User: How can a nanobody grip a largely helical surface where charged and polar side chains lie beside aromatic and aliphatic ones? The site belongs to a STAS/SEC14 domain-containing protein from Colwellia.

Target: MESHGNYKIELVRNVVHIYPSGGFNEQGVQQLNEEIVKIAPLKIAWALLAHPQDSAGLTPEAVDEIVKFFNYISTLNCVAVGIEVSSTWQGILEKSIVGNVNIPVYINNDLSSFEHLIMQKLDRAK

Starting nanobody: QVQLVESGGGLVQVGGSLRLSCVVSGSDISVYSVGWYRQAPGKRREMVADINPLDDIKYAGSVKGRFTISRDNAKKTSYLQMNNVKPEDTGVYYCRLTGVSSYWGQGTQVTVSS

Predicted structure:
Amino acid sequence: MESHGNYKIELVRNVVHIYPSGGFNEQGVQQLNEEIVKIAPLKIAWALLAHPQDSAGLTPEAVDEIVKFFNYISTLNCVAVGIEVSSTWQGILEKSIVGNVNIPVYINNDLSSFEHLIMQKLDRAK
Amino acid sequence: QVQLVESGGGLVQVGGSLRLSCVVSGSDISVYSVGWYRQAPGKRREMVADINPLDDIKYAGSVKGRFTISRDNAKKTSYLQMNNVKPEDTGVYYCRLTGVSSYWGQGTQVTVSS
Repeated sequence: MESHGNYKIELVRNVVHIYPSGGFNEQGVQQLNEEIVKIAPLKIAWALLAHPQDSAGLTPEAVDEIVKFFNYISTLNCVAVGIEVSSTWQGILEKSIVGNVNIPVYINNDLSSFEHLIMQKLDRAK
Repeated sequence: QVQLVESGGGLVQVGGSLRLSCVVSGSDISVYSVGWYRQAPGKRREMVADINPLDDIKYAGSVKGRFTISRDNAKKTSYLQMNNVKPEDTGVYYCRLTGVSSYWGQGTQVTVSS
């Protein structure tokens, strides 16, 4: 089946930023995840910061892929993940991720609540 | 679409050597961990060796010192060099790409004979 899902991606210093929008199927999540690994500075500490749009939908299979992916990039020098989401998505993502990922995953609608923690993780891993 | 094709299997005598190859198409192999797994009749599929994008390598204890995993990203190929093979090494060998989704080859049979 064709991949489904829209996103923008950029690297700012050692932080990969993604801006997903719309619905994602499993193939769409896979395509995004492959692009993240291609752009990330894998040989040094880096972090992932996601900014999904509120109305974006995820299938259960796509959520499972996200958890697998976070654990995968933890073996490739990713030291933290941040997810800036509305309260609509926060509970769903927390239930799927908490206890299942072996690096910090900060989930909040207010970037200022965790951005400094990500930067601190990056600095300590130097 | 991602495809993996194993080759190099066959009959090998105890103590002999065999080199398996896994050619990957439809993907950038450098993004994934590449693993070799094996399955003997009546047993679960088990990890044999794994190499990640940073070239960190892991081996199953039963093959450590005898098997060597490598990859050539330009040729989109992973190799498993099997030395000093034992009867317990008999099985179907699969290569696997991990990371986002699990991609498997169809497998290649290795049979160790006395």

Advisor: It has to cover nonpolar surface while leaving polar groups with water or hydrogen-bond partners. All structures and outcomes here are computed predictions, with nothing measured in a laboratory. Numbering is sequential along each chain, not an antibody scheme.

In the binder's CDR1, D28 lies against target K38, V31 meets target E34, V37 and K38, and Y32 hydrogen-bonds to target E34. Binder V31 and S33 make backbone hydrogen bonds to target Y72. In CDR2, P53 covers target Y72 and L76, and L54 meets target L42, K43 and L76. In CDR3, V100 contacts target N33 and F69, and Y103 hydrogen-bonds to target Q30.

Each mutant is built on and compared with the reference, the best design so far.

User: What does V31->R/P53->L do?

Advisor: It is predicted to impair binding severely. No reliable placement of the nanobody emerges, so there are no new contacts to interpret. Both substitutions enlarge compact residues lying against the target, which may crowd the interface, but their effects cannot be separated.

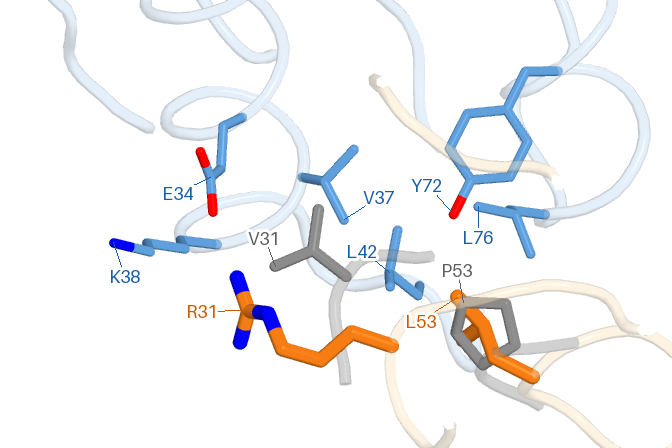
V31->R/P53->L near target E34, V37, K38, L42, Y72 and L76, with old side chains gray, new ones orange and target residues blue. Dashes in these pictures mark polar contacts in a single prediction; a bond that most other predictions lack is treated as absent in the text.

User: And D28->S, in CDR1?

Advisor: The calculation favors it, and it becomes the reference. Serine only grazes target K38, where aspartate rested. Binder V100 exchanges target F69 for E34, and binder S101 gains contact with target Q30. Removing an acid beside lysine is no obvious advantage, so the benefit may come from how CDR3 settles.

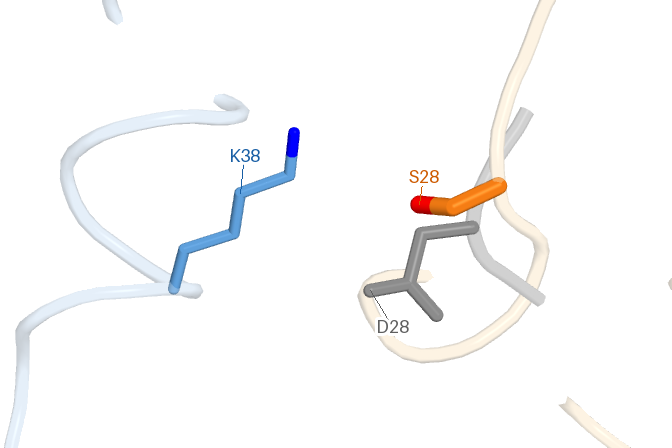
D28->S beside target K38.

User: What about S102->D, in CDR3?

Advisor: Predicted affinity is much higher, and the substitution is carried forward. Neither residue keeps a stable contact with the target, so contacts do not explain the gain. Loop shape or longer-range electrostatics might contribute.

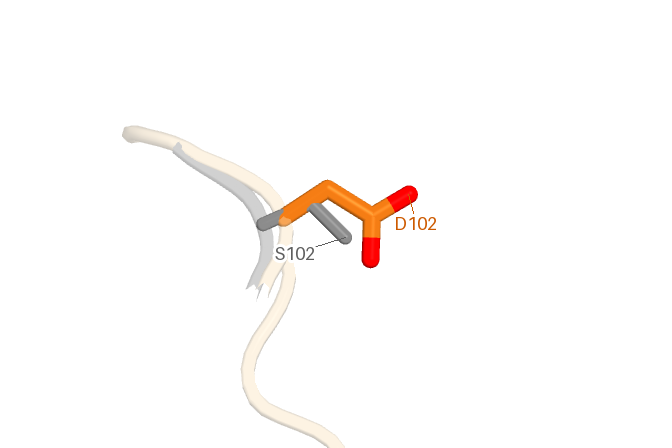
S102->D, with no target residue close enough to draw.

User: How does V31->Y fare?

Advisor: It scores below the reference. Tyrosine keeps valine's contacts with target V37, K38 and Y72 but loses E34. The hydrogen bonds from binder Y32 to target E34 and binder Y103 to target Q30 also disappear, suggesting that the large ring unsettles neighboring interactions.

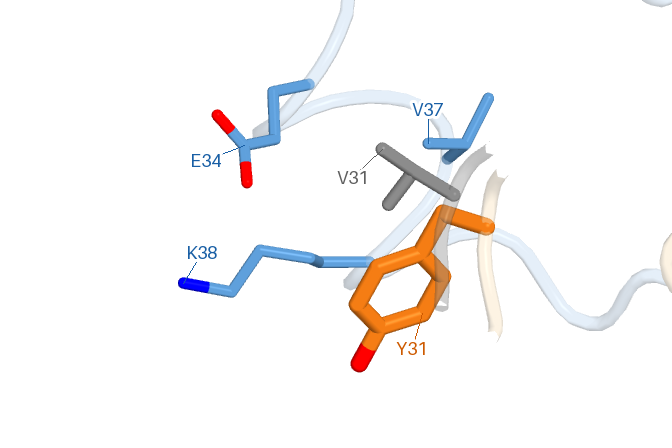
V31->Y beside target E34, V37 and K38.

User: And V31->Y/S101->T?

Advisor: This mutant is a far poorer predicted binder. The same two hydrogen bonds vanish. In addition, binder S101 hydrogen-bonds to target Q30, whereas threonine hardly reaches it. Since V31->Y alone costs less, threonine's extra methyl group probably adds a penalty in this setting.

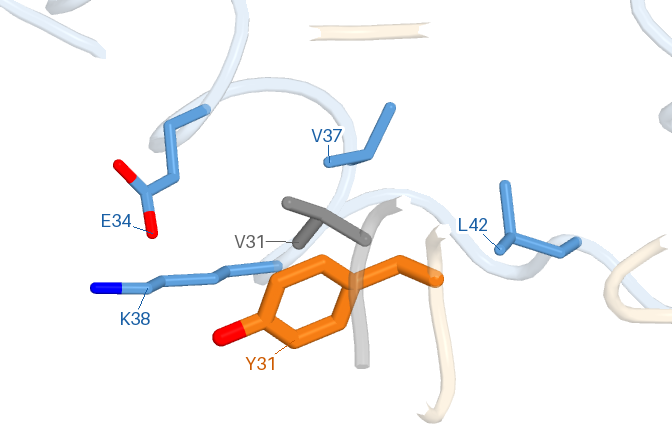
V31->Y near target E34, V37, K38 and L42.

User: What happens with Y32->N/T98->V?

Advisor: The pair is disfavored by the calculation. Binder position 32 loses its hydrogen bond to target E34, plausibly because asparagine is too short, and binder S101 and Y103 lose interactions with target Q30. Position 98 in CDR3 merely brushes target Y72 either way, though its contribution is not isolated.

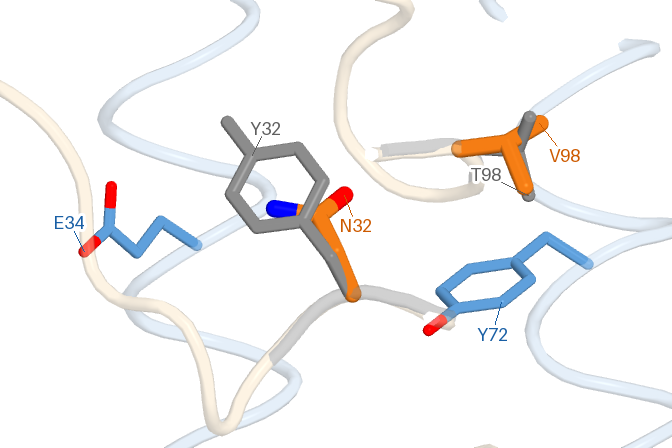
Y32->N/T98->V with target E34 and Y72.

User: What about L54->I, in CDR2?

Advisor: Predicted affinity is essentially unchanged, and leucine stays. Isoleucine retains target L42 and L76 while giving up K43, which suggests that the two nonpolar partners matter more here.

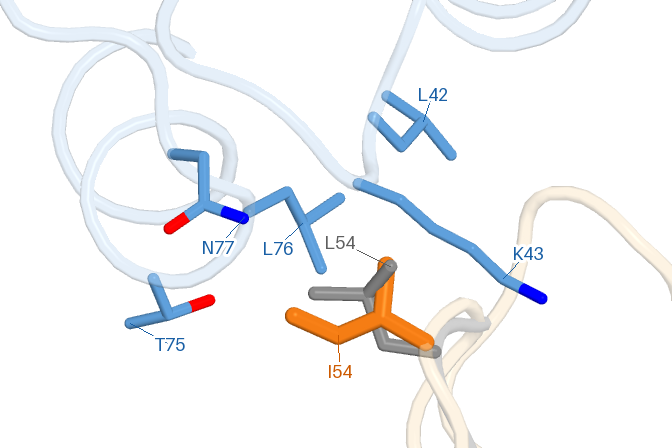
L54->I among target L42, K43, T75, L76 and N77.

User: And G99->W/S101->K?

Advisor: It scores far below the reference, with no dependable bound arrangement. In the reference, binder G99 skims target F69 and Y72, and binder S101 hydrogen-bonds to target Q30. Two large side chains may not fit there, although either could be responsible.

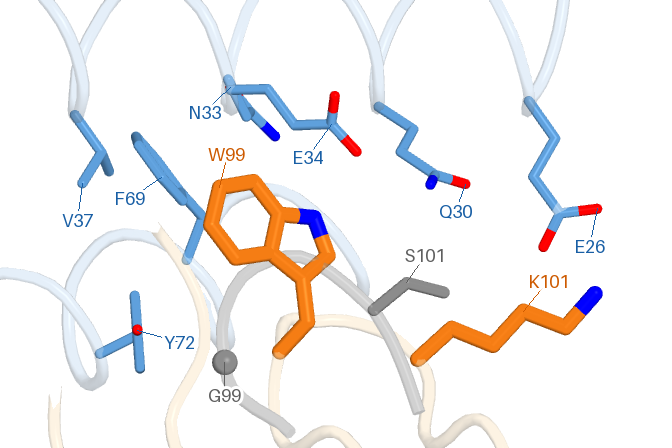
G99->W/S101->K with target E26, Q30, N33, E34, V37, F69 and Y72.

User: What does S27->L/S33->T do in CDR1?

Advisor: It is predicted to improve binding, and both substitutions join the reference. Leucine lightly touches target Q30 as well as the E34 that serine grazed, while threonine preserves the backbone hydrogen bond to target Y72. Binder Y32 now rests against target E34, and binder Y103 against target Q30. The loops may sit more snugly, but neither substitution can be credited alone.

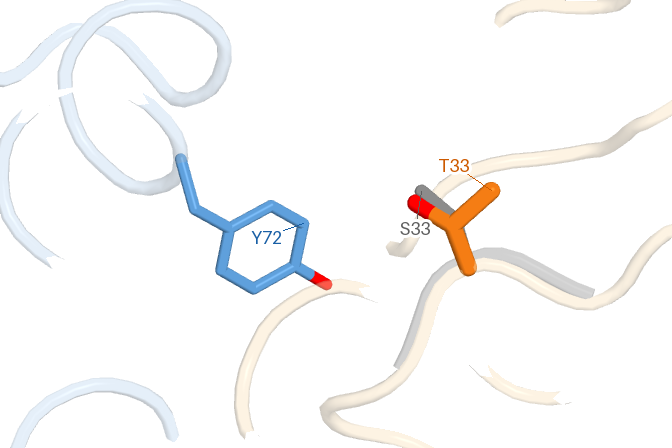
S33->T beside target Y72.

User: How about N52->S/P53->T, in CDR2?

Advisor: Predicted affinity is lower. Serine loses asparagine's contact with target L76, and threonine replaces proline's packing against target Y72 and L76 with a hydrogen bond to Y72. Binder T33 also loses its backbone bond to that tyrosine. The new polar contact apparently cannot repay these losses.

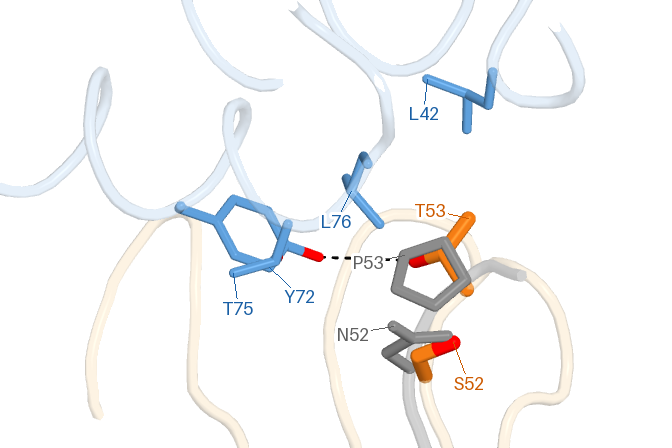
N52->S/P53->T near target L42, Y72, T75 and L76.

User: And T33->Y?

Advisor: The calculation disfavors it. The ring lies against target Y72 and hydrogen-bonds to target T75, but the backbone bond to Y72 is gone. Binder N52 and P53 lose contact with target L76 and Y72, respectively, so the added bulk seems to displace useful interactions.

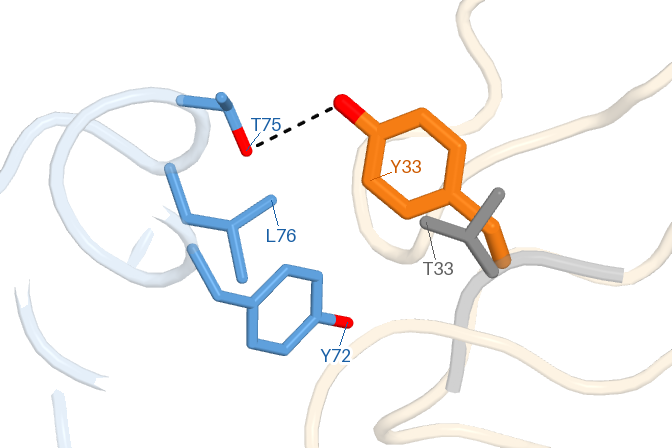
T33->Y with target Y72, T75 and L76.

User: What comes of Y32->W/G99->D?

Advisor: It is predicted to impair binding greatly. Tyrosine's hydrogen bonds to target Q30 and E34 give way to tryptophan packing against target N33, E34, F69 and Y72. Aspartate, unlike glycine, bonds to target Q30, but binder V100 loses target Q30, N33 and E34. Together the substitutions appear to push CDR3 out of position.

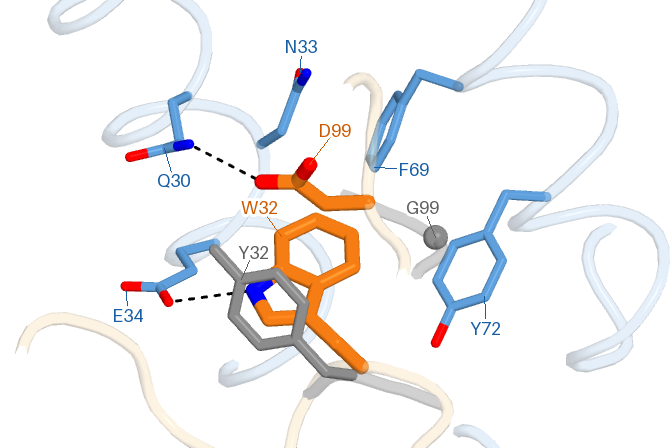
Y32->W/G99->D among target Q30, N33, E34, F69 and Y72.

User: What about Y32->H/N52->F?

Advisor: That is a much poorer predicted binder. Histidine makes neither of tyrosine's hydrogen bonds, and phenylalanine finds no lasting partner where asparagine met target L76. Binder L54 also loses target L76, and binder Y103 loses target Q30. Disruption of both the polar and nonpolar patches may explain the size of the drop.

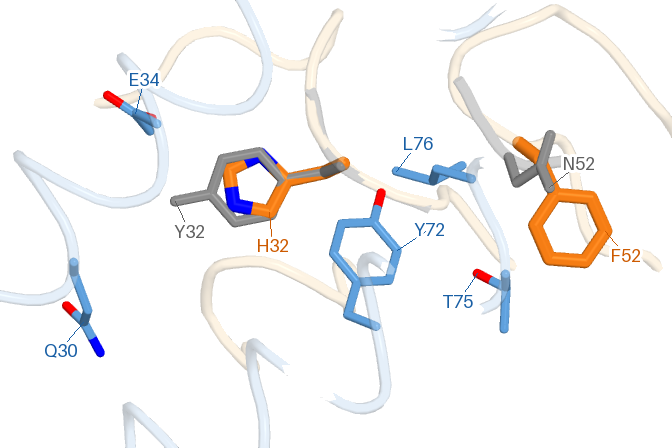
Y32->H/N52->F with target Q30, E34, Y72, T75 and L76.

User: How does L54->I behave on the present reference?

Advisor: It again scores about level, so leucine remains. Isoleucine keeps target L42 and L76 and loses K43, and this time binder Y103 stops packing against target Q30. Either aliphatic shape seems acceptable.

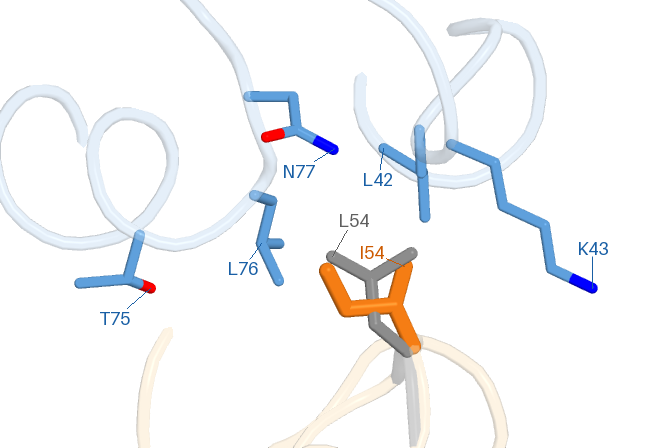
L54->I beside target L42, K43, T75, L76 and N77.

User: And N52->M?

Advisor: This mutant scores below the reference. Methionine contacts target T75 instead of L76, and binder L54 loses L76 too. A longer, greasier side chain need not suit a nonpolar patch, and asparagine may simply fit this spot more closely.

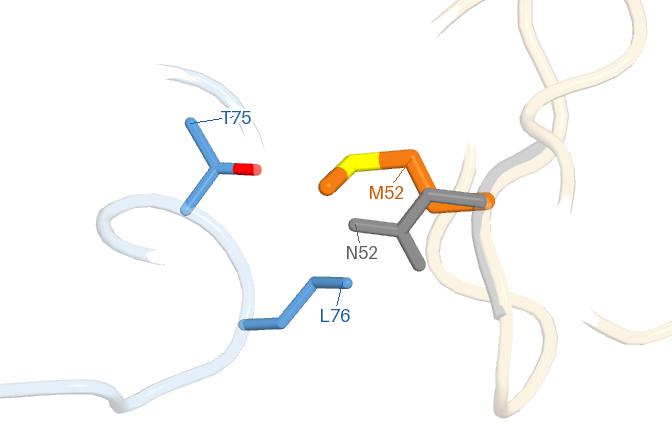
N52->M near target T75 and L76.

User: What does V31->F/V100->F do?

Advisor: It is strongly disfavored by the calculation. Binder F31 loses valine's contact with target E34, while binder F100 gains target V37 and F69 but loses Q30. Binder Y32 forfeits both hydrogen bonds and its packing. The two rings may crowd that tyrosine away, though their shares are unknown.

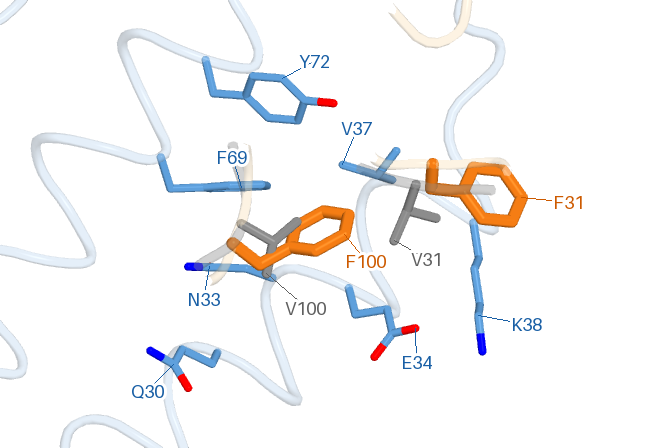
V31->F/V100->F with target Q30, N33, E34, V37, K38, F69 and Y72.

User: How about Y32->E?

Advisor: Predicted affinity is lower. Glutamate only brushes target Y72, abandoning tyrosine's bonds to target Q30 and E34, and several CDR3 contacts go too. Repulsion from target E34 may contribute, but mutants carrying asparagine or histidine also lack these bonds, pointing to tyrosine's reach and shape.

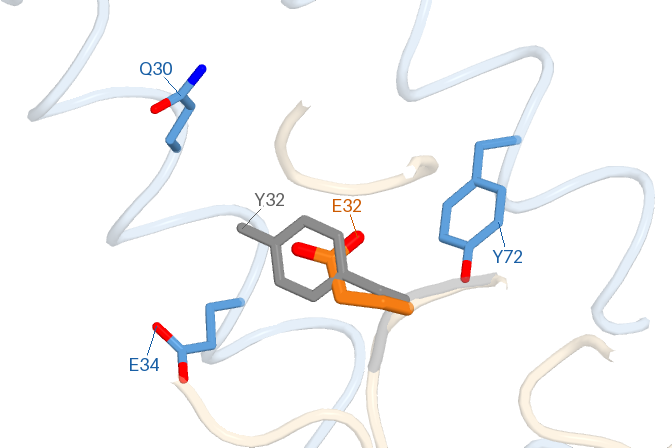
Y32->E near target Q30, E34 and Y72.

User: And G99->N?

Advisor: It scores far below the reference, and no trustworthy complex emerges. Glycine's slight contacts with target F69 and Y72 cannot explain so much. CDR3 may need its backbone freedom or its lack of a side chain, which would also fit the mutants carrying tryptophan or aspartate here.

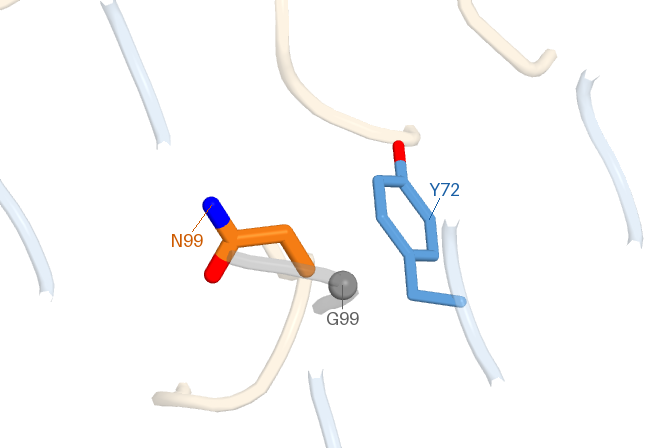
G99->N beside target Y72.

User: What about Y32->W by itself?

Advisor: It is a poorer predicted binder. Tryptophan keeps the packing and hydrogen bond with target E34, but touches target Q30 without bonding. Tyrosine's hydroxyl can both donate and accept hydrogen bonds, whereas the indole NH only donates, which may matter here. The steeper fall with Y32->W/G99->D suggests that aspartate adds its own cost.

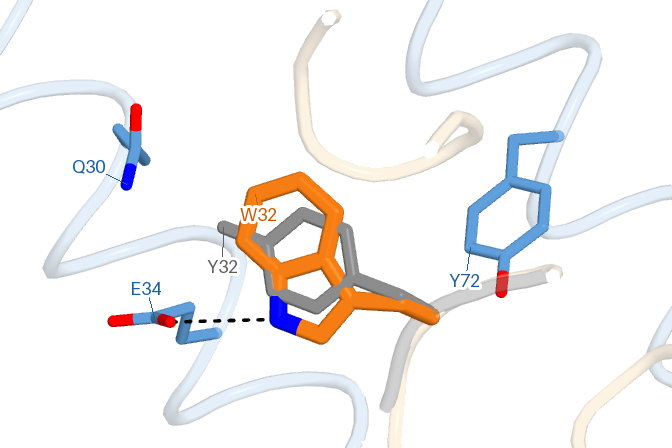
Y32->W with target Q30, E34 and Y72.

User: Which design comes out best overall?

Advisor: The reference carrying D28->S/S102->D/S27->L/S33->T, which has a confidently modelled interface and far higher predicted affinity than the start.

Final nanobody: QVQLVESGGGLVQVGGSLRLSCVVSGLSISVYTVGWYRQAPGKRREMVADINPLDDIKYAGSVKGRFTISRDNAKKTSYLQMNNVKPEDTGVYYCRLTGVSDYWGQGTQVTVSS

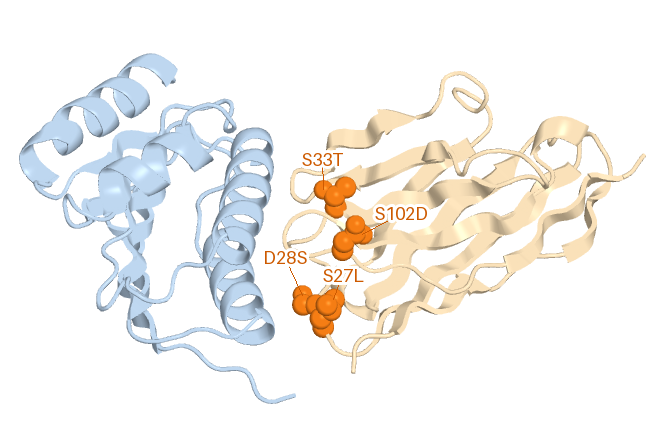
The whole final complex, target pale blue and binder pale orange, with side chains that differ from the start as orange spheres.

User: So what does this target want from a binder?

Advisor: The predictions favor well-placed hydrogen bonds at target Q30 and E34. Binder Y32 reaches both, and every mutant replacing it scores lower. A small S101 and the hydroxyl-bearing Y103 of the binder also engage target Q30.

Nearby, they favor compact valines at binder positions 31 and 100, with backbone hydrogen bonds from binder V31 and T33 to target Y72. Around target L42 and L76, they favor binder N52, P53 and either leucine or isoleucine at 54. Binder S28 and D102 are favored despite little or no direct contact, as is L27 together with T33.

The calculations argue against adding a side chain at binder G99, placing aromatic rings at binder positions 31 or 33, and lengthening binder N52. Extra bulk often makes new contacts on this surface, but tends to cost the hydrogen bonds and close packing already there.